Designing a small helical binder for a SpoU-type methyltransferase

The target is a SpoU-type tRNA/rRNA methyltransferase domain-containing protein from Verrucomicrobiaceae. The site poses a problem in mixed chemistry: leucine, phenylalanine and small residues form a nonpolar surface, with positively charged arginine and lysine close by. A binder must cover that surface while accommodating charges that are costly to take out of water.

Target sequence: MEPDWLKTLRTQLDTRNDPWVVLEGQKSVEAAIAGWWEVPGVLVAEDHPWEAPVWSGLELLRRGRNEMDDLADPSTHEGVLGLAKLPNETGDVAAFMKGLEPEALLVVCPRLDDPALIGEIVRGADAFDAAGVIFGAEGMSPFEPEAVRASGSTVFKLPVRIADGGMVLRCLLTAGFQLIGLDDSADAMPASNLPDLASRRALILGEEDGRLGRFWRKACNLRVRGDADTVLSHLAL

The starting binder has 73 residues and three helices: SEDDEILARPWKGASSDDAPNSDVLAFLSAHIEIVERELRDAINSEDRDEERIRLLIAQLEHLIRLYESFAND

Folding the sequences together gives this model.
Amino acid sequence: MEPDWLKTLRTQLDTRNDPWVVLEGQKSVEAAIAGWWEVPGVLVAEDHPWEAPVWSGLELLRRGRNEMDDLADPSTHEGVLGLAKLPNETGDVAAFMKGLEPEALLVVCPRLDDPALIGEIVRGADAFDAAGVIFGAEGMSPFEPEAVRASGSTVFKLPVRIADGGMVLRCLLTAGFQLIGLDDSADAMPASNLPDLASRRALILGEEDGRLGRFWRKACNLRVRGDADTVLSHLAL
Amino acid sequence: SEDDEILARPWKGASSDDAPNSDVLAFLSAHIEIVERELRDAINSEDRDEERIRLLIAQLEHLIRLYESFAND
Repeated sequence: MEPDWLKTLRTQLDTRNDPWVVLEGQKSVEAAIAGWWEVPGVLVAEDHPWEAPVWSGLELLRRGRNEMDDLADPSTHEGVLGLAKLPNETGDVAAFMKGLEPEALLVVCPRLDDPALIGEIVRGADAFDAAGVIFGAEGMSPFEPEAVRASGSTVFKLPVRIADGGMVLRCLLTAGFQLIGLDDSADAMPASNLPDLASRRALILGEEDGRLGRFWRKACNLRVRGDADTVLSHLAL
Repeated sequence: SEDDEILARPWKGASSDDAPNSDVLAFLSAHIEIVERELRDAINSEDRDEERIRLLIAQLEHLIRLYESFAND
């Protein structure tokens, strides 16, 4: 009888349903463990030397390389596949807001589908000491394996939340956040022109074309143009 | 709760230019009604929290301005 987590892993490699995160490769598995995420099990190729840390308590099973290659792309798993449970708080933006300091920077991504860009954003938010990143539910999950790899495993370190845009807007306003939109449009101001900002500030990122959708263009207090790292350097506390 | 379920519903086209103004206005109207109720409850609460009331008023003002912006669009 195969353990429940392995049955779940097989399903999630095709279906990708909450509350599960598929971990492809040794680096992703190690990062989830180091981030104290719940990792019920890891599948390791019989010829692969990786061993789980004794303190992790996870179940490690070894399988033939051909079975693992049937589950996922050999170039991504490289002999290691794992399953992590998405923390229950991932969907709870309201509770997240209650724990924030009076001075706080957030990054918000209403809709992105490019995993490389998602990874860069999570890394950038961490690099500028953002309190977390909130992703809209309409875009790609930052926990898709491709996005996890692109983030260099930062998604297991920095607080990441996923919620529908209405919930995100409500929570930001209730918590007193100034909303600054990153918008690649001629009527947005250059980053050098940003005024003094509120102690709680959120950068709302545009889609892959650098443009905010109509709703967020209207909802933001300010709109700024420039690359995300430059803008984050101006917003950093 | 029922309010959390209403607010968590996908708001079609909220992140794109495609949304009909009527869908956005319905979404904003529902949010405004919920915040108005929360504000009334907070004002009438025995454990009145003035900071929460101030933030709810600001949230409501922002939502109304946004509603008016789409209504005039």

Every structure and binding outcome here is a computed prediction, with no experimental measurement behind it. Each mutant is made from the best design so far and compared with it. Mutations are always in the binder, and every residue numbered above 73 belongs to the target.

Mutant 1. The mutations are R9->K, L55->Y and L66->D. R9 and L55 only graze target D164 and G176, respectively, while L66, on the third helix, packs against target F215, K218 and A219. The prediction is greatly reduced binding. No reliable bound arrangement emerges, so there are no new contacts to inspect. A carboxylate in place of a leucine on nonpolar surface is the likeliest cause, though the mutations are not tested separately.

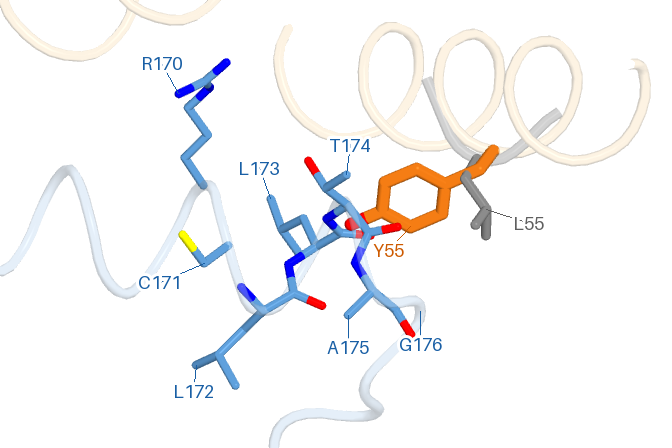
L55->Y near target L173, T174 and G176, with the mutant laid onto the earlier pose; in all close-ups the old side chain is gray, the new one orange and the target's residues blue. In every panel, a dashed line is a polar contact in that particular model; the discussion ignores those that don't recur across predictions.

Mutant 2. A8->K, R9->M and A14->S alter the first helix, where A8 and R9 brush target D164, and A14 brushes F215 and W216. The computed verdict is worse. The binder shifts: M9 makes a backbone hydrogen bond to R170, S14 lies near E138, D164 and G165, and K8 finds no lasting partner. Binder D17, A19 and N21 lose their hydrogen bonds to R214, which probably outweighs the contacts the first helix gains.

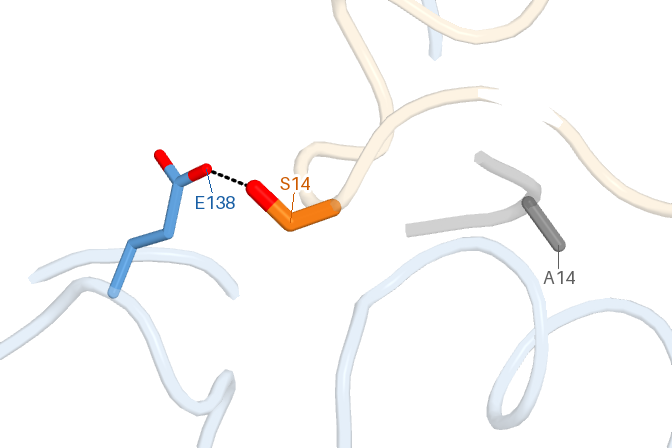
A14->S near target E138, with the old binder laid onto the new pose.

Mutant 3. This mutant combines A19->K, F27->L and L66->K. The backbone of A19 hydrogen-bonds to target R214, F27 rests on G166, and L66 covers F215, K218 and A219. With the starting design still the baseline, predicted affinity falls steeply. Again no convincing complex forms. The added lysines may be repelled by R214 and K218, and nonpolar packing is probably lost as well.

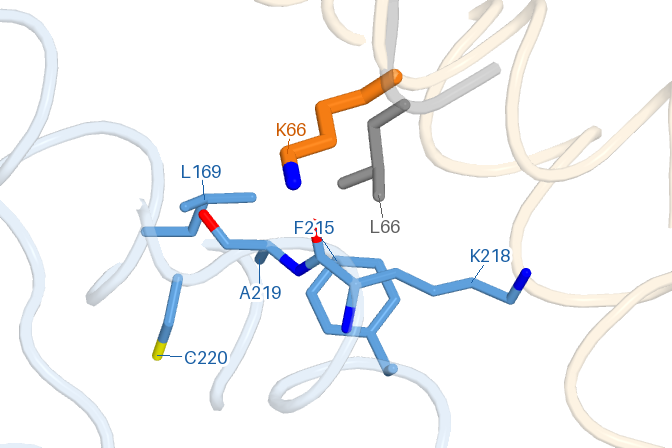
L66->K near target F215, K218 and A219, with the mutant laid onto the earlier pose.

Mutant 4. N21->D changes a second-helix residue that hydrogen-bonds to target R214. The prediction is greatly enhanced binding. D21 forms a salt bridge with R214, and binder A14 settles against F215 and W216, although the A19 hydrogen bond and the contact of W11 with G166 are lost. Aspartate is nearly the same shape as asparagine, so it probably adds charge attraction without needing more room. This mutant becomes the best design so far.

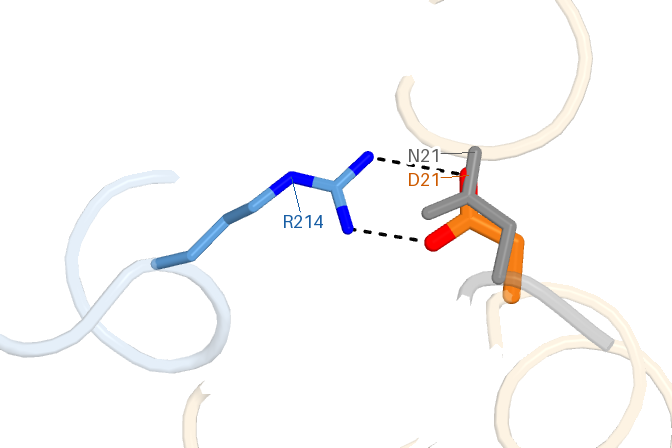
N21->D beside target R214.

Mutant 5. S69->D replaces a third-helix serine that hydrogen-bonds to target K218 through both side chain and backbone. The modelled result is much worse. D69 hardly reaches K218, binder A14 loses its hold on W216, and V24 leaves F215. An opposite charge nearby does not guarantee a salt bridge, and here the aspartate seems to give up the serine's bonds without replacing them.

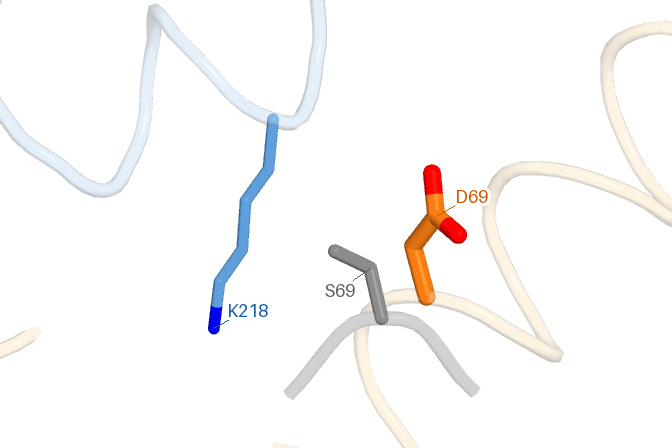
S69->D beside target K218.

Mutant 6. The mutations are H31->F, I34->M and S45->A. H31, on the second helix, packs against target R170, while I34 and the loop residue S45 have no stable target contact. Relative to the best design so far, predicted affinity rises. F31 spreads across L169, R170 and L173, and binder H62 gains a hydrogen bond to N221. M34 only grazes R170, and A45 remains out of contact. A phenyl ring suits leucines and the hydrocarbon stem of arginine, making F31 the likely contributor, although it is not isolated. All three mutations carry forward.

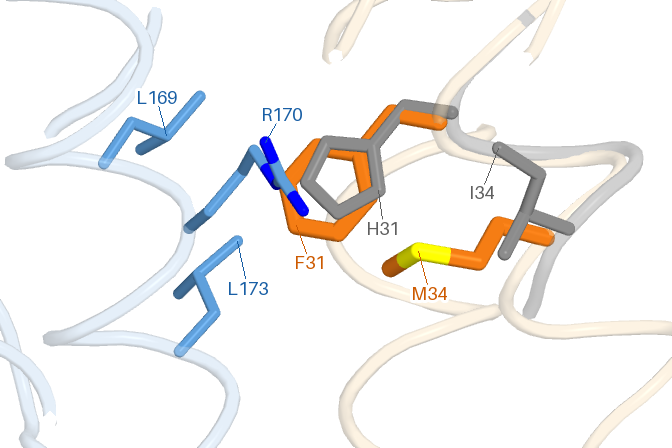
H31->F and I34->M near target L169, R170 and L173.

Mutant 7. Next come F27->R, L55->H and R65->W. F27 packs against target G166 and R170, L55 skims L173, T174 and G176, and R65 hydrogen-bonds to the backbone of K218 and A219. Binding is predicted to drop sharply. R27 holds no steady contact, and W65 leans on K218 without the arginine's hydrogen bonds. H55 does bond to the backbone of L173 and T174, but this apparently cannot repay the losses. Placing a positive charge near R170 may add to the cost.

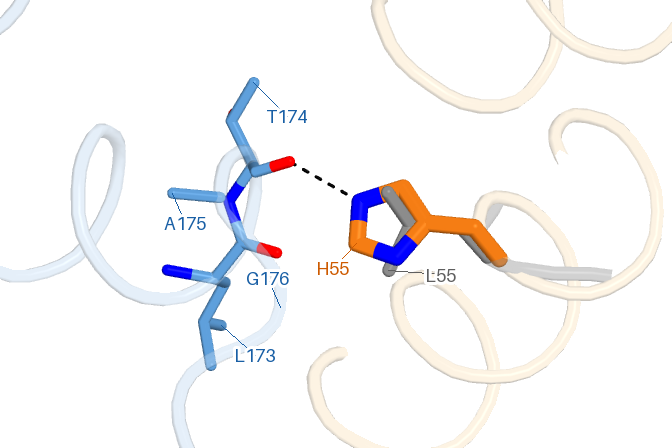
L55->H near target L173, T174, A175 and G176.

Mutant 8. S69->D is now made in the design carrying F31, where S69 still hydrogen-bonds to target K218. The computed outcome is worse. D69 again makes only marginal contact with K218, and binder Q59 loses its hydrogen bond to T174. The same local loss in a second background suggests that aspartate is poorly placed to engage this lysine.

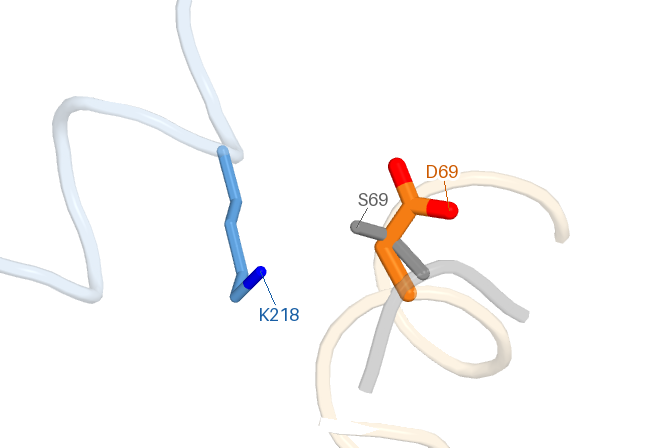
S69->D next to target K218.

Mutant 9. This mutant carries D17->H, D21->E and F31->Y. D17 hydrogen-bonds to the backbone of target R214, D21 pairs with its charged side chain, and F31 covers L169, R170 and L173. Against the best design so far, expected affinity is far lower. The binder adopts a different pose, in which H17 has no regular partner, E21 forms salt bridges with R214 and K218, and Y31 lies on L173 and T174. Even small additions of length or polarity may disturb a fit, but the rearrangement prevents assigning blame to one mutation.

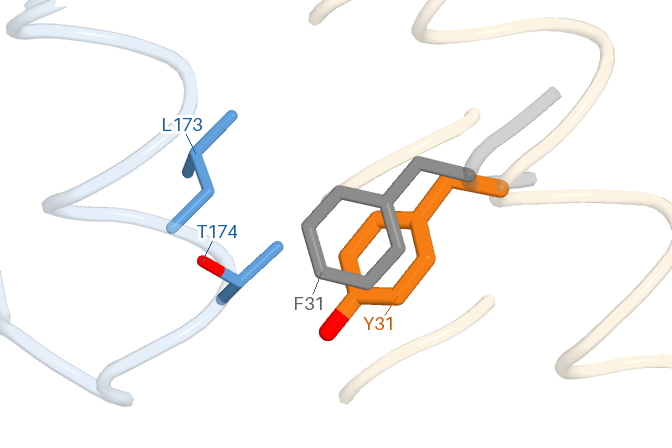
F31->Y near target L173 and T174, with the old binder laid onto the new pose.

Mutant 10. The mutations are F27->N, Q59->L and L66->I. F27 lies on target G166 and R170, Q59 packs on L173 and hydrogen-bonds to T174, and L66 spans F215, K218 and A219. The prediction is a large loss of binding. N27 falls out of contact, L59 keeps L173 but cannot make the hydrogen bond, and I66 retains only A219. Isoleucine is as nonpolar as leucine but branches nearer the backbone, so shape probably matters at position 66 too.

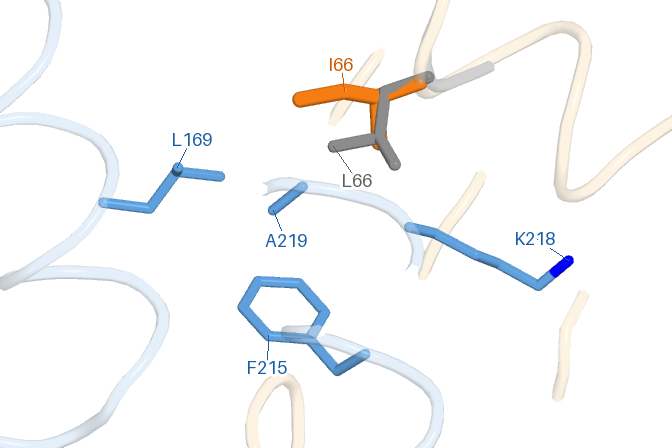
L66->I near target L169, F215, K218 and A219.

Mutant 11. S15->Q, F31->E and L66->S touch all three helices. S15 contacts target R111 and hydrogen-bonds to E138, F31 covers L169, R170 and L173, and L66 sits against F215, K218 and A219. The modelled verdict is far worse. No dependable pose is found. Exchanging two large nonpolar side chains for polar ones plausibly removes much of the buried surface that holds the complex together.

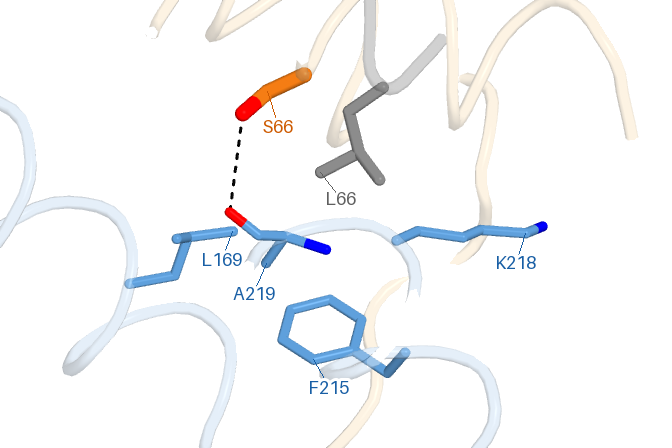
L66->S near target L169, F215, K218 and A219, with the mutant laid onto the earlier pose.

Mutant 12. Here M34->I joins Q59->E and S69->D. M34 grazes target R170, Q59 contacts L173 and hydrogen-bonds to T174, and S69 bonds to K218. Taking the best design so far as the baseline, predicted affinity increases. E59 keeps the hydrogen bond and packs on both L173 and T174, while I34 and D69 make only slight contact. On the first helix, binder D3 and D4 gain salt bridges to R170 as L7 lets go of it. These bridges, E59 and a more negative overall charge may explain the gain. D69 is unfavorable alone in both earlier predictions, so its presence here is no evidence that it helps. All three mutations carry forward, restoring the original I34.

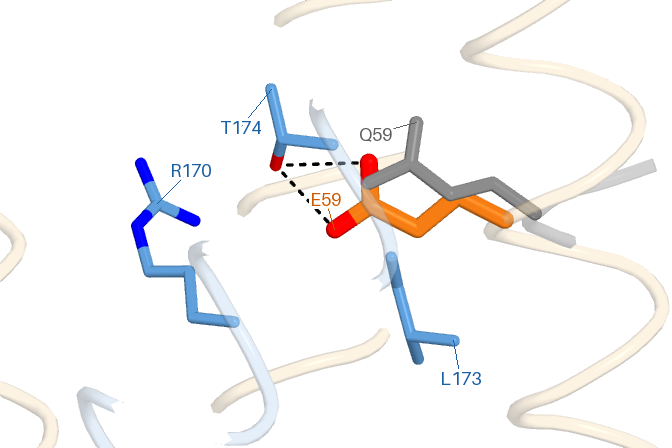
Q59->E near target R170, L173 and T174.

Mutant 13. D73->N removes the side-chain charge from the binder's last residue, which forms a salt bridge with target K218. Predicted binding is essentially unchanged. N73 only brushes K218, suggesting that a bridge at a presumably mobile, water-exposed chain end is worth little. The design keeps D73.

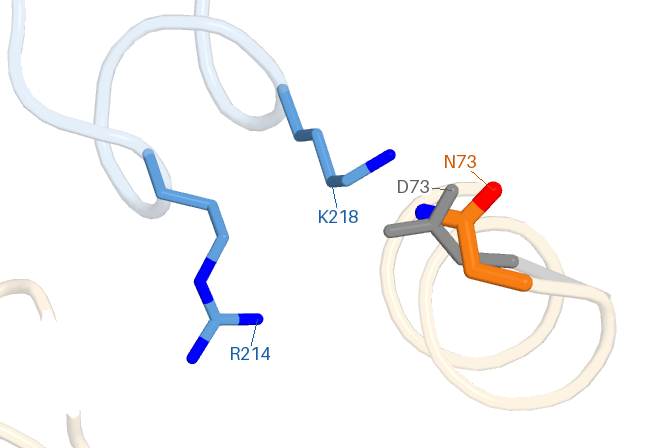
D73->N near target R214 and K218.

Mutant 14. The mutations are D4->L, F31->A and F70->M. D4 packs on target M167 and pairs with R170, F31 covers L169 and R170, and F70 lies against R214, F215 and K218. The computed result is much worse. L4 and A31 have no stable contacts, M70 misses F215, and binder D3 also loses R170. A new salt bridge from E59 to R170 evidently does not make up for the lost aromatic packing and first-helix charge pairs.

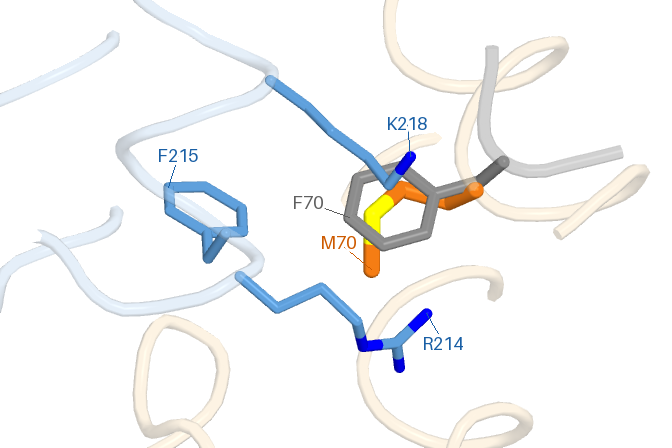
F70->M near target R214, F215 and K218.

Mutant 15. This mutant combines D4->A, D17->T and L66->Q. D4 engages target M167 and R170, D17 bonds to the backbone of R214, and L66 packs against F215, K218 and A219. Compared with the best design so far, predicted affinity falls greatly. No credible bound pose remains. The loss of both acids may contribute, but the result matches every other mutant with a polar residue at position 66.

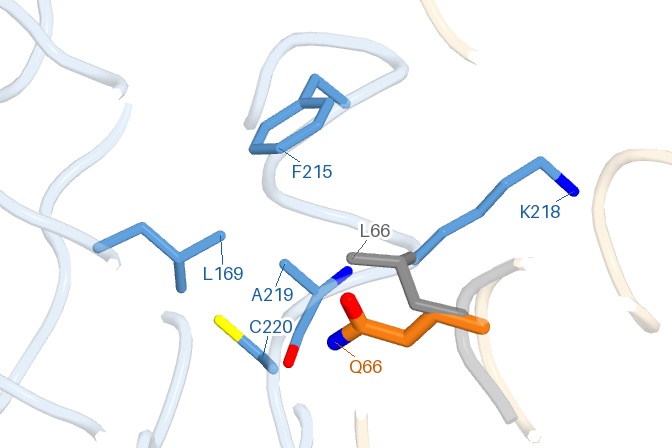
L66->Q near target F215, K218 and A219, with the mutant laid onto the earlier pose.

The best design overall is mutant 12, which differs from the start by N21->D, H31->F, S45->A, Q59->E and S69->D. It is predicted to bind far better than the starting design, and its interface is modelled with confidence.

Final sequence: SEDDEILARPWKGASSDDAPDSDVLAFLSAFIEIVERELRDAINAEDRDEERIRLLIAELEHLIRLYEDFAND

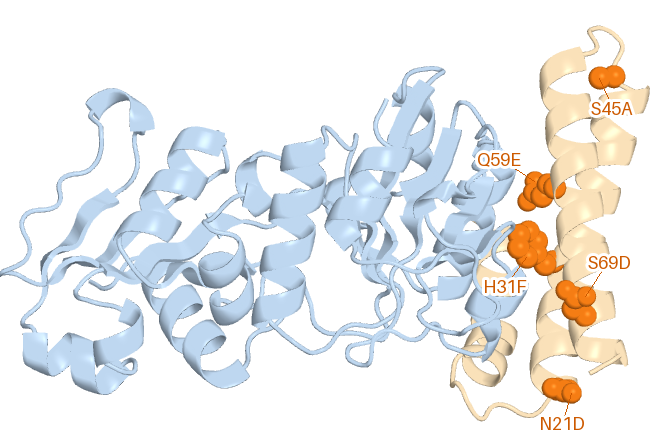
The final complex, with the target pale blue, the binder pale orange and the side chains that differ from the start as orange spheres.

For this target, the predictions favor a nonpolar center with acids placed to meet the arginines. Binder W11, V24, F27, L66 and F70 gather around target F215, while F31 covers L169 and R170, and H62 and L63 pack on L173. Leucine at 66 and phenylalanine at 27 and 31 appear worth keeping, although their replacements always come with other mutations.

The clearest single gain is aspartate at 21, paired with target R214. The favored design also has D17 bonded to that arginine's backbone, D3, D4 and E38 paired with R170, a hydrogen-bond partner for T174 at 59, and R65 bonded to the backbone of K218. Acids aimed at K218 offer less: the charge at 73 is dispensable, and serine is preferred to aspartate at 69 when that is the only change. The predictions argue against polar or smaller side chains in the nonpolar center, and against added positive charge at positions 19, 27 and 66, near the target's own arginines and lysine.